Fitting a helical minibinder to a DUF4286 family protein

How can a small protein cover an oily patch while accommodating the charges around it? This site, on a DUF4286 family protein from Actinomycetes, mixes methionines, prolines and phenylalanines with acidic and basic side chains. Every statement about binding here is inferred from computed structures, and neither structures nor outcomes were measured.

Target sequence: MTKRRYEILLPAEFNDGRLVMDACPMCVPESLKEVSDTFGAFTFRPDAAVGNWTADGRRYQDRLFALIVDVDDTAEHRAWIAHFKAHLLQRFEQLEIYVTSYPIDVH

Starting binder, 92 residues: MKLTQVDLIQLLFLYQRVVLSYKRAKGIKIEDKNKFYDEAQKGYDDILDEAESDEDILKLLKEKVDELKKELGENKGKEAFDDIDNYIKELQ

Predicted starting complex, target first:
């Protein structure tokens, strides 16, 4: 069965600037536990990215955590990821969370 | 005793919160949040690199937390320190 890698970028800050590790120290660990309980494995990178962009003449620098999950590419798993994304949007108080995926070969 | 990957990441976040509480209590301003995260992460990674076992991770982490608590000399940041102390106890 073909495997698919999901890459999920989680913000280190809420939209109002509060640090996630301070205001919600359980937000990331609980998200990882959901993945672990369902699939048994994940990769987490607490220093995966620093985004820079400009809006309204202001510069923003965001830190992103990376959560990587490799699972069998099934309709059930795709549905699970969609529901998980909905949980993450609420938990991290975001309008958008970047989730990408692609097929992989595991040797 | 064996620490899961989730346990280690939860310890990381609890430790980062302790470091933040310590800096706030010392009046140290955090102007660059990414630099803060990087420095706290490195402090945690150094503990993991020094440790010889999962039990040693908890021992070294507890020692670091106690050092920071002692330097404050009062009950500042109690919640952050209590939370990591309690979690370490639960893992043992």
């Amino acid at each position: 069965m073909t495997k698919r890698r999901y890459e999920i970028l989680l913000p280190a800050e809420f939209n109002d600037g509060r640090l996630v590790m301070d205001a919600c120290p359980m937000c990331v660990p609980e998200s990882l536990k959901e993945v672990s309980d369902t699939f048994g494995a994940f990769t987490f990178r607490p220093d995966a990215a620093v985004g820079n962009w400009t809006a309204d003449g202001r510069r923003y620098q965001d830190r992103l955590f990376a959560l990587i999950v490799d699972v069998d590419d099934t309709a059930e798993h795709r549905a699970w990821i969609a529901h998980f994304k909905a949980h993450l949007l609420q938990r991290f108080e975001q309008l958008e969370i970047y989730v990408t995926s692609y097929p992989i070969d595991v040797h | 005793m064996k620490l899961t990957q989730v346990d280690l990441i939860q310890l990381l976040f609890l430790y980062q919160r302790v470091v933040l509480s310590y800096k706030r209590a010392k009046g140290i301003k955090i102007e660059d949040k990414n630099k803060f995260y990087d420095e706290a992460q490195k402090g945690y990674d150094d503990i993991l690199d020094e440790a010889e076992s999962d039990e040693d991770i908890l021992k070294l982490l507890k020692e670091k937390v106690d050092e920071l608590k002692k330097e404050l000399g009062e009950n500042k940041g109690k919640e952050a320190f209590d939370d990591i102390d309690n979690y370490i106890k639960e893992l043992q």

The binder initially meets the target with its first two helices. Each trial alters the incumbent, the best design so far, and its substitutions carry forward only if the variant ranks higher.

Binder Lys33, in helix 2, forms a salt bridge with target Glu13, hydrogen-bonds to the Gly17 backbone and touches Leu19. What does Lys33Ser do?

Prediction: The variant ranks higher and becomes the incumbent. Ser33 hydrogen-bonds to Glu13, while binder Gln10 and Tyr37 gain hydrogen bonds to the target backbone. A shorter polar side chain may let both helices settle more comfortably.

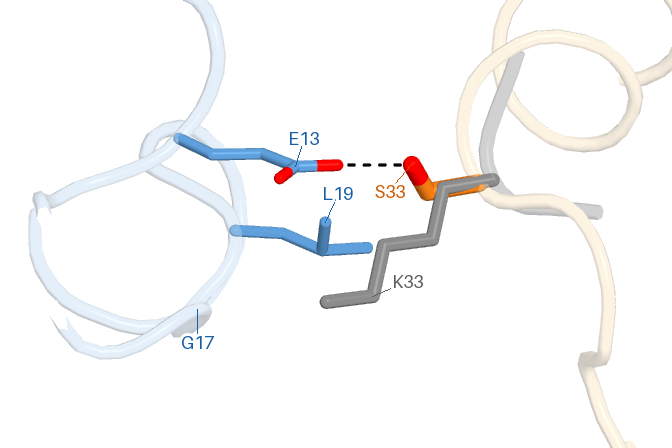
Lys33Ser, with the old side chain gray, the new one orange, and target Glu13, Gly17 and Leu19 blue. The close-ups each come from a single predicted structure, whose polar contacts are dashed; the discussion ignores those that don't recur across predictions.

Binder Arg17, in helix 1, pairs with target Asp22 and touches Pro25. Binder Tyr37, in helix 2, hydrogen-bonds to the backbone of target Ala12, Val20 and Met21 and lies against Leu19, Arg63 and Phe65. What follows from Arg17Glu with Tyr37Arg?

Prediction: A large predicted loss, with no reliable bound arrangement. Placing an acid near Asp22 and replacing a well-surrounded ring with a charge could each be responsible.

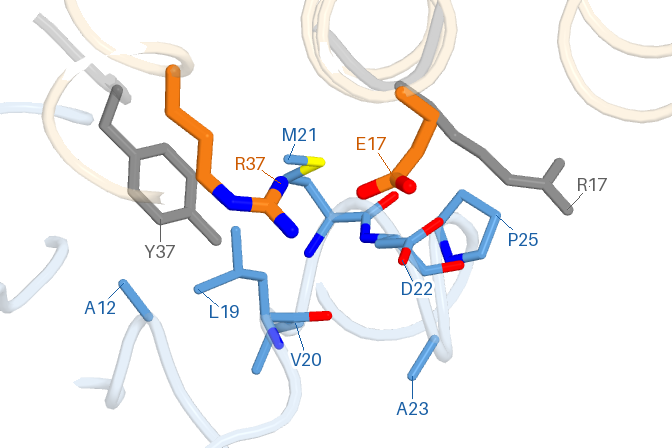
Tyr37Arg and Arg17Glu laid onto the earlier design's pose, near target Ala12, Met21, Asp22 and Pro25.

In binder helix 1, Val6 rests against target Leu32 and Phe42, and Gln16 against target Met21. How does Val6Ala with Gln16Phe fare?

Prediction: Computed binding goes down sharply. Ala6 only grazes Phe42, while Phe16 still meets Met21. Lost hydrophobic packing at position 6 is a plausible cause, though the bulky new ring may contribute.

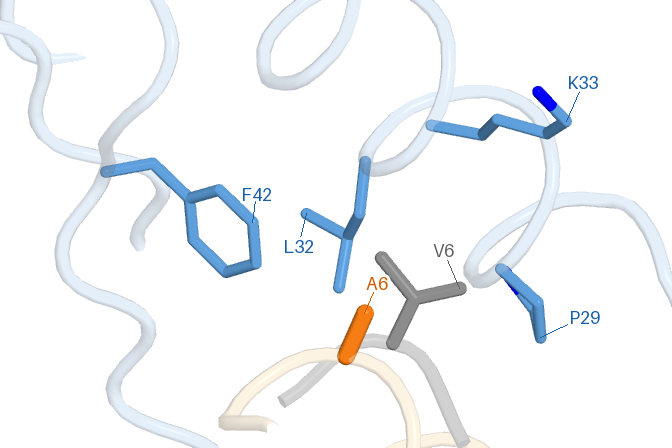
Val6Ala beside target Pro29, Leu32, Lys33 and Phe42.

Binder Leu12, in helix 1, touches target Pro46, and binder Asn34, in helix 2, hydrogen-bonds to target Arg63. What happens with Leu12Ile and Asn34Ala?

Prediction: This pair ranks far lower. Ile12 has no lasting contact with the target, and Ala34 scarcely reaches Arg63. Isoleucine branches closer to the backbone than leucine, and alanine's side chain cannot hydrogen-bond, so either change could matter.

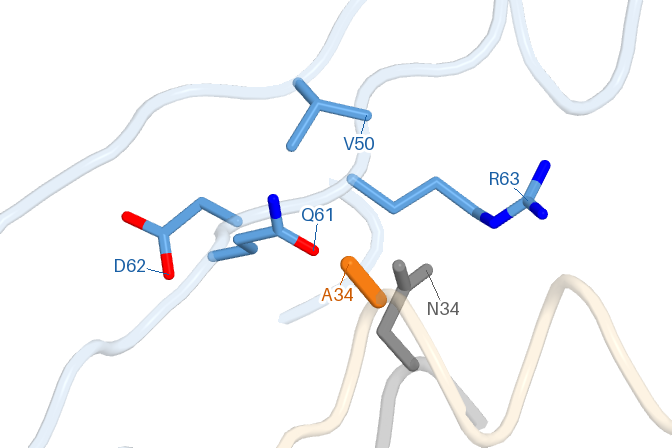
Asn34Ala beside target Val50, Gln61, Asp62 and Arg63.

Binder Gln41, in helix 2, also touches target Pro46, whereas Lys70, in binder helix 3, has no regular target partner. Where does Gln41Glu with Lys70Glu land?

Prediction: Predicted affinity decreases. Glu41 keeps the Pro46 contact and gains a salt bridge to target Arg63, but sits close to Asp47. Repulsion between the acids may outweigh the new pairing, although an effect of Glu70 cannot be excluded.

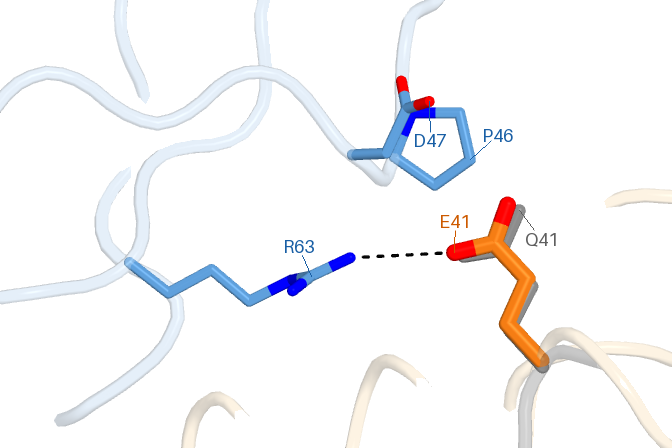
Gln41Glu with target Pro46, Asp47 and Arg63.

Binder Phe13, in helix 1, sits among target Met21, Val28, Pro29, Phe44 and Phe65. What is the effect of Phe13Leu?

Prediction: The design ranks much lower and can no longer be placed on the target with confidence. Leucine is hydrophobic too, so this pocket probably favors the reach and flat face of the ring.

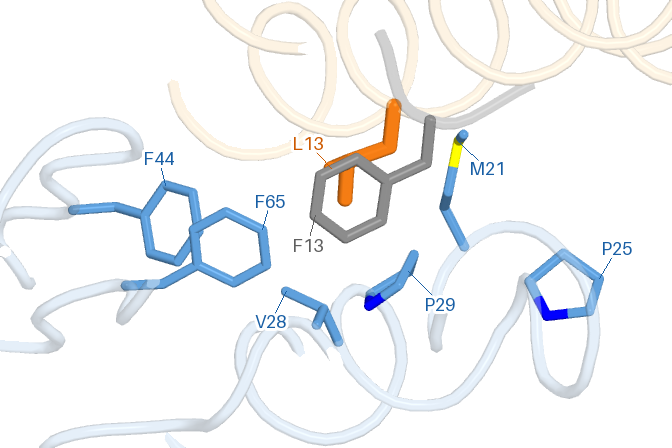
Phe13Leu among target Met21, Val28, Pro29, Phe44 and Phe65.

Binder Gln10, in helix 1, hydrogen-bonds to the backbone of target Pro25 and leans on Met26 and Pro29. How does Gln10Leu compare?

Prediction: Computed binding is essentially unchanged, and the incumbent stays. Leu10 keeps both packing partners without the hydrogen bond, suggesting that this bond is dispensable.

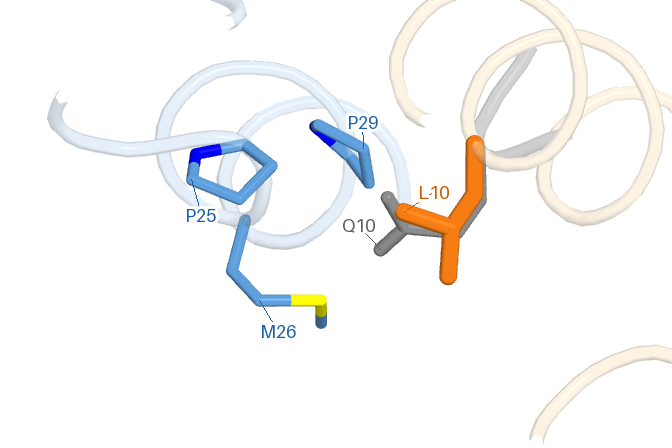
Gln10Leu next to target Pro25, Met26 and Pro29.

Binder Gln41 still lies against target Pro46. What if the substitution is Gln41Phe?

Prediction: A predicted loss. The ring touches Pro46 but finds no new partner, and contacts shift along binder helix 1, where Phe13 loses target Pro29. The added bulk may nudge the binder out of its fit.

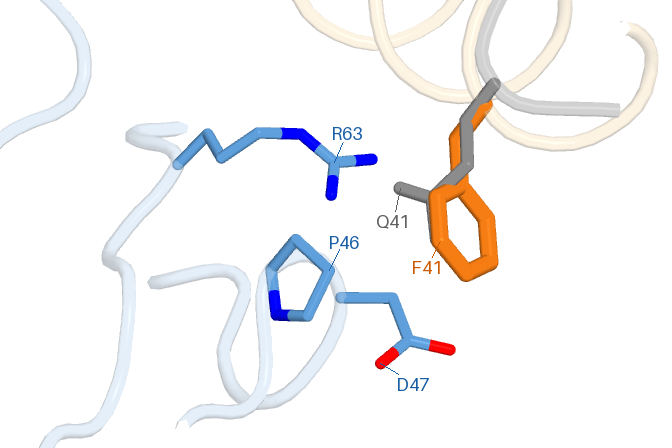
Gln41Phe with target Pro46, Asp47 and Arg63.

Binder Arg17 touches target Pro25 and holds Asp22 through a salt bridge and a bond to its backbone. Binder Asp45, in helix 2, makes no consistent target contact. What comes of Arg17Lys with Asp45Glu?

Prediction: Computed binding goes up, and both substitutions join the incumbent. Lys17 keeps the packing and backbone bond but loses the salt bridge, while Glu45 stays off the target. Elsewhere, binder Gln5 gains a hydrogen bond to the target Phe42 backbone, and binder Val6 reaches target Lys33. The contacts do not clearly explain the gain, and neither substitution can be credited alone.

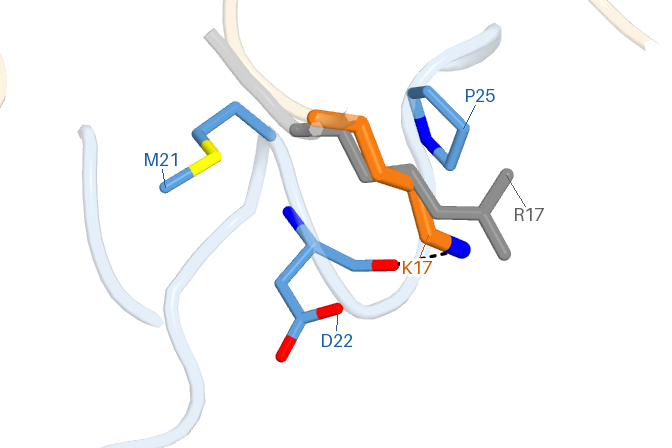
Arg17Lys beside target Met21, Asp22 and Pro25.

Binder Asp38, in helix 2, forms a salt bridge with target Arg63. How does the design respond to Asp38Lys?

Prediction: Predicted affinity decreases steeply, and no dependable binding position emerges. The likely reason is that an attraction to Arg63 has become a repulsion between positive charges.

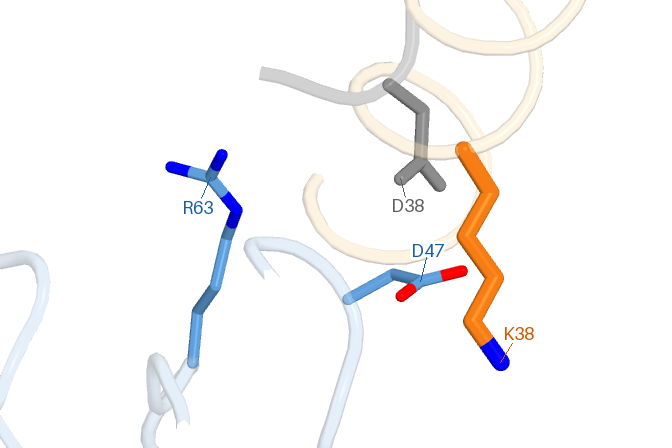
Asp38Lys with target Asp47 and Arg63.

In the incumbent, binder Gln10 touches target Met26 and Pro29 and no longer bonds to Pro25. What does Gln10Gly bring?

Prediction: A predicted gain, making this the new incumbent. Gly10 only brushes Pro29, but binder Leu14 now meets target Pro25, and Tyr87, in binder helix 4, meets target Met26. Glycine usually costs a helix some stability. Here, removing the side chain may allow a closer approach that neither glutamine nor leucine permits.

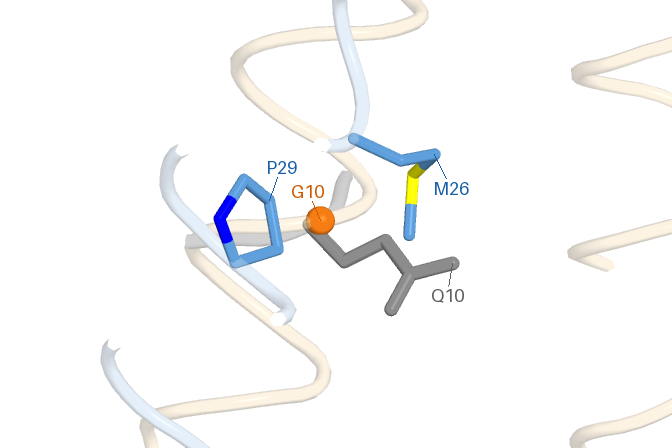
Gln10Gly facing target Met26 and Pro29.

Binder Asn34 now rests against target Arg63 and hydrogen-bonds to it through both backbone and side chain. What is the result of Asn34Ser?

Prediction: The two rank about level, so Asn34 remains. Serine makes the same kinds of contact with Arg63, which suggests that either small polar residue can serve.

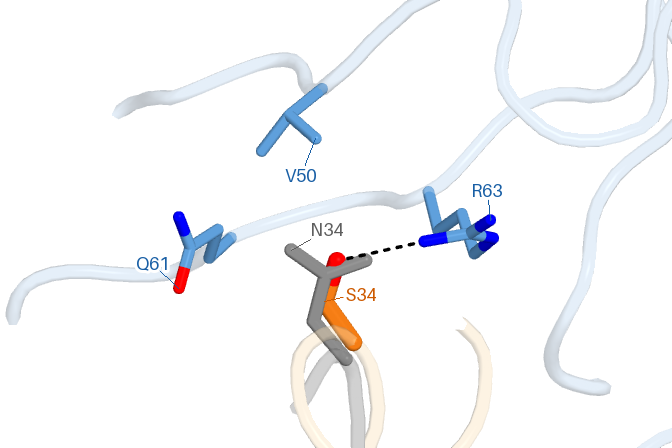
Asn34Ser near target Val50, Gln61 and Arg63.

Binder Phe36, in helix 2, lies against target Met21. How does a trial of Phe36Leu turn out?

Prediction: Predicted affinity holds about steady, and the incumbent is retained. Leu36 still contacts Met21, with some rearrangement elsewhere. Unlike position 13, this position seems not to need a ring.

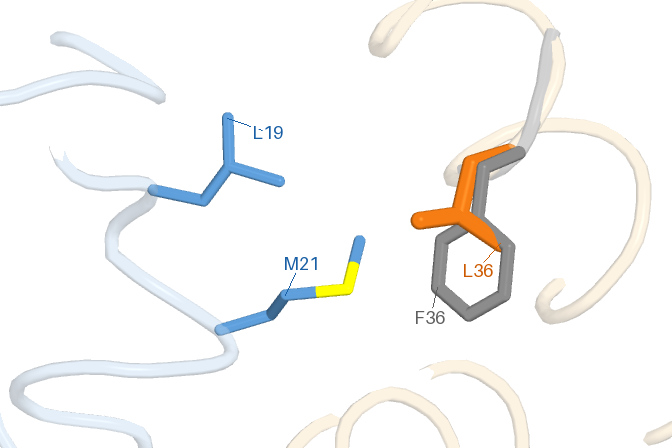
Phe36Leu beside target Leu19 and Met21.

Binder Phe13 occupies its pocket, now including target Pro25, while binder Tyr87 touches target Met26. What do Phe13Gly and Tyr87Leu do together?

Prediction: Computed binding goes down. Gly13 has only a glancing contact with target Met21, and Leu87 has no persistent partner. The emptied pocket probably contributes, though the substitutions are not separated. The contacts do not explain why this loss is milder than that of Phe13Leu, which was made on an earlier incumbent.

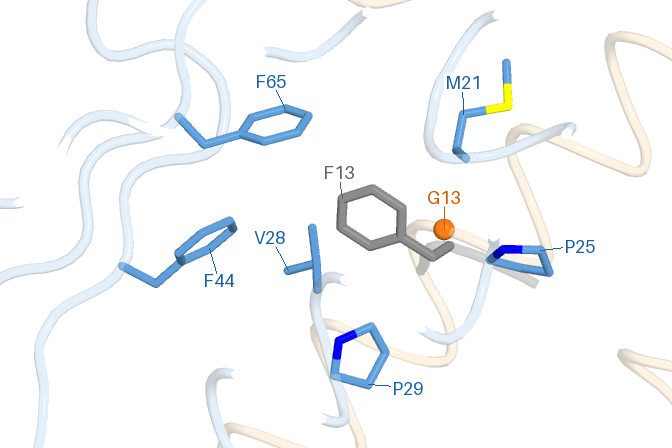
Phe13Gly among target Met21, Pro25, Val28, Phe44 and Phe65.

Binder Lys17 bonds to the backbone of target Asp22 and touches Pro25, and binder Tyr87 rests on target Met26. Where does Lys17Tyr with Tyr87Asp rank?

Prediction: It ranks lower. Tyr17 lies against target Met21 and Pro25 without the Asp22 bond, Asp87 loses Met26, and binder Phe13 gives up some packing. Any of these losses might account for the result.

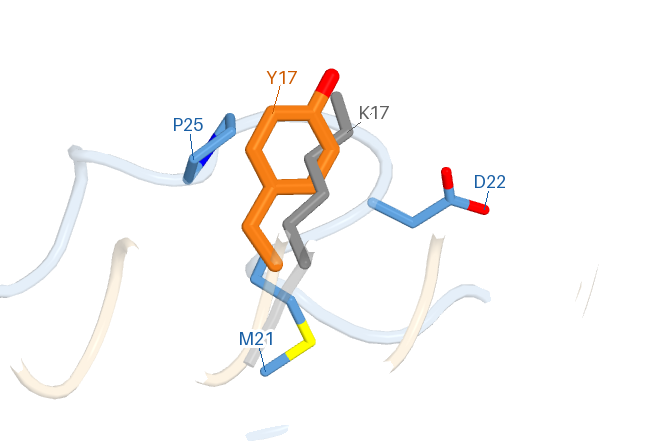
Lys17Tyr with target Met21, Asp22 and Pro25.

Binder Ile9, in helix 1, nestles against target Leu32, Phe42 and Phe44. What happens with Ile9Ala?

Prediction: There is little change in computed binding, and Ile9 stays. Ala9 only skims target Pro29 and Leu32, so the contacts do not explain this tolerance. A residue that looks well packed may still contribute little.

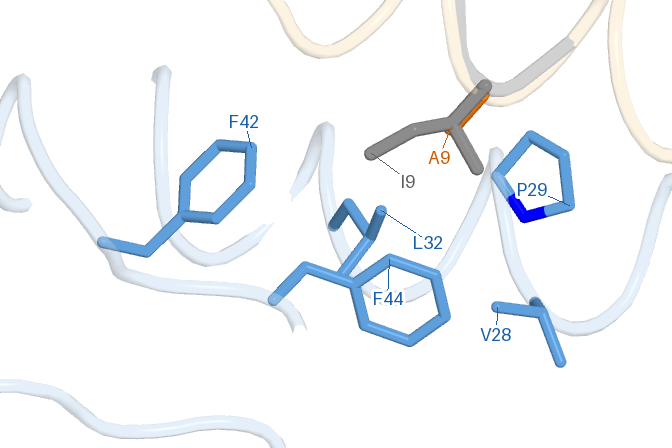
Ile9Ala near target Pro29, Leu32, Phe42 and Phe44.

The best design overall carries Gln10Gly, Arg17Lys, Lys33Ser and Asp45Glu. It ranks far higher than the start, and its interface is predicted with confidence.

Final sequence: MKLTQVDLIGLLFLYQKVVLSYKRAKGIKIEDSNKFYDEAQKGYEDILDEAESDEDILKLLKEKVDELKKELGENKGKEAFDDIDNYIKELQ

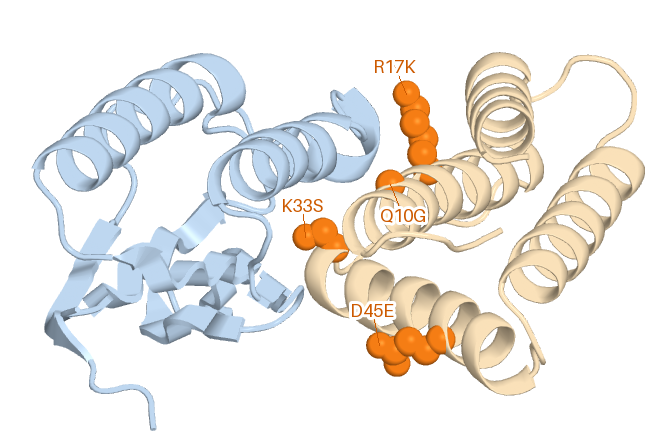
The final complex, with the target pale blue, the binder pale orange and side chains that differ from the start as orange spheres.

What, then, does this target want from a binder? The predictions most clearly favor an aromatic Phe13 in the pocket around target Val28, Phe44 and Phe65, and an acidic Asp38 opposite target Arg63. Paired substitutions suggest, less firmly, keeping the binder's hydrophobic Val6 and Leu12, Tyr37 for its packing and bonds to the target backbone, and Tyr87 against target Met26.

Around that core, the predictions favor glycine at binder position 10, serine at 33, a small hydrogen-bonding residue at 34, and a long basic side chain at 17, with lysine preferred when accompanied by Glu45. Positions 9 and 36 tolerate smaller nonpolar residues. The predictions argue against shrinking Phe13, placing a positive charge at 38, or putting a bulky ring at 41, and probably against acids at 17 and 41, which face target Asp22 and Asp47.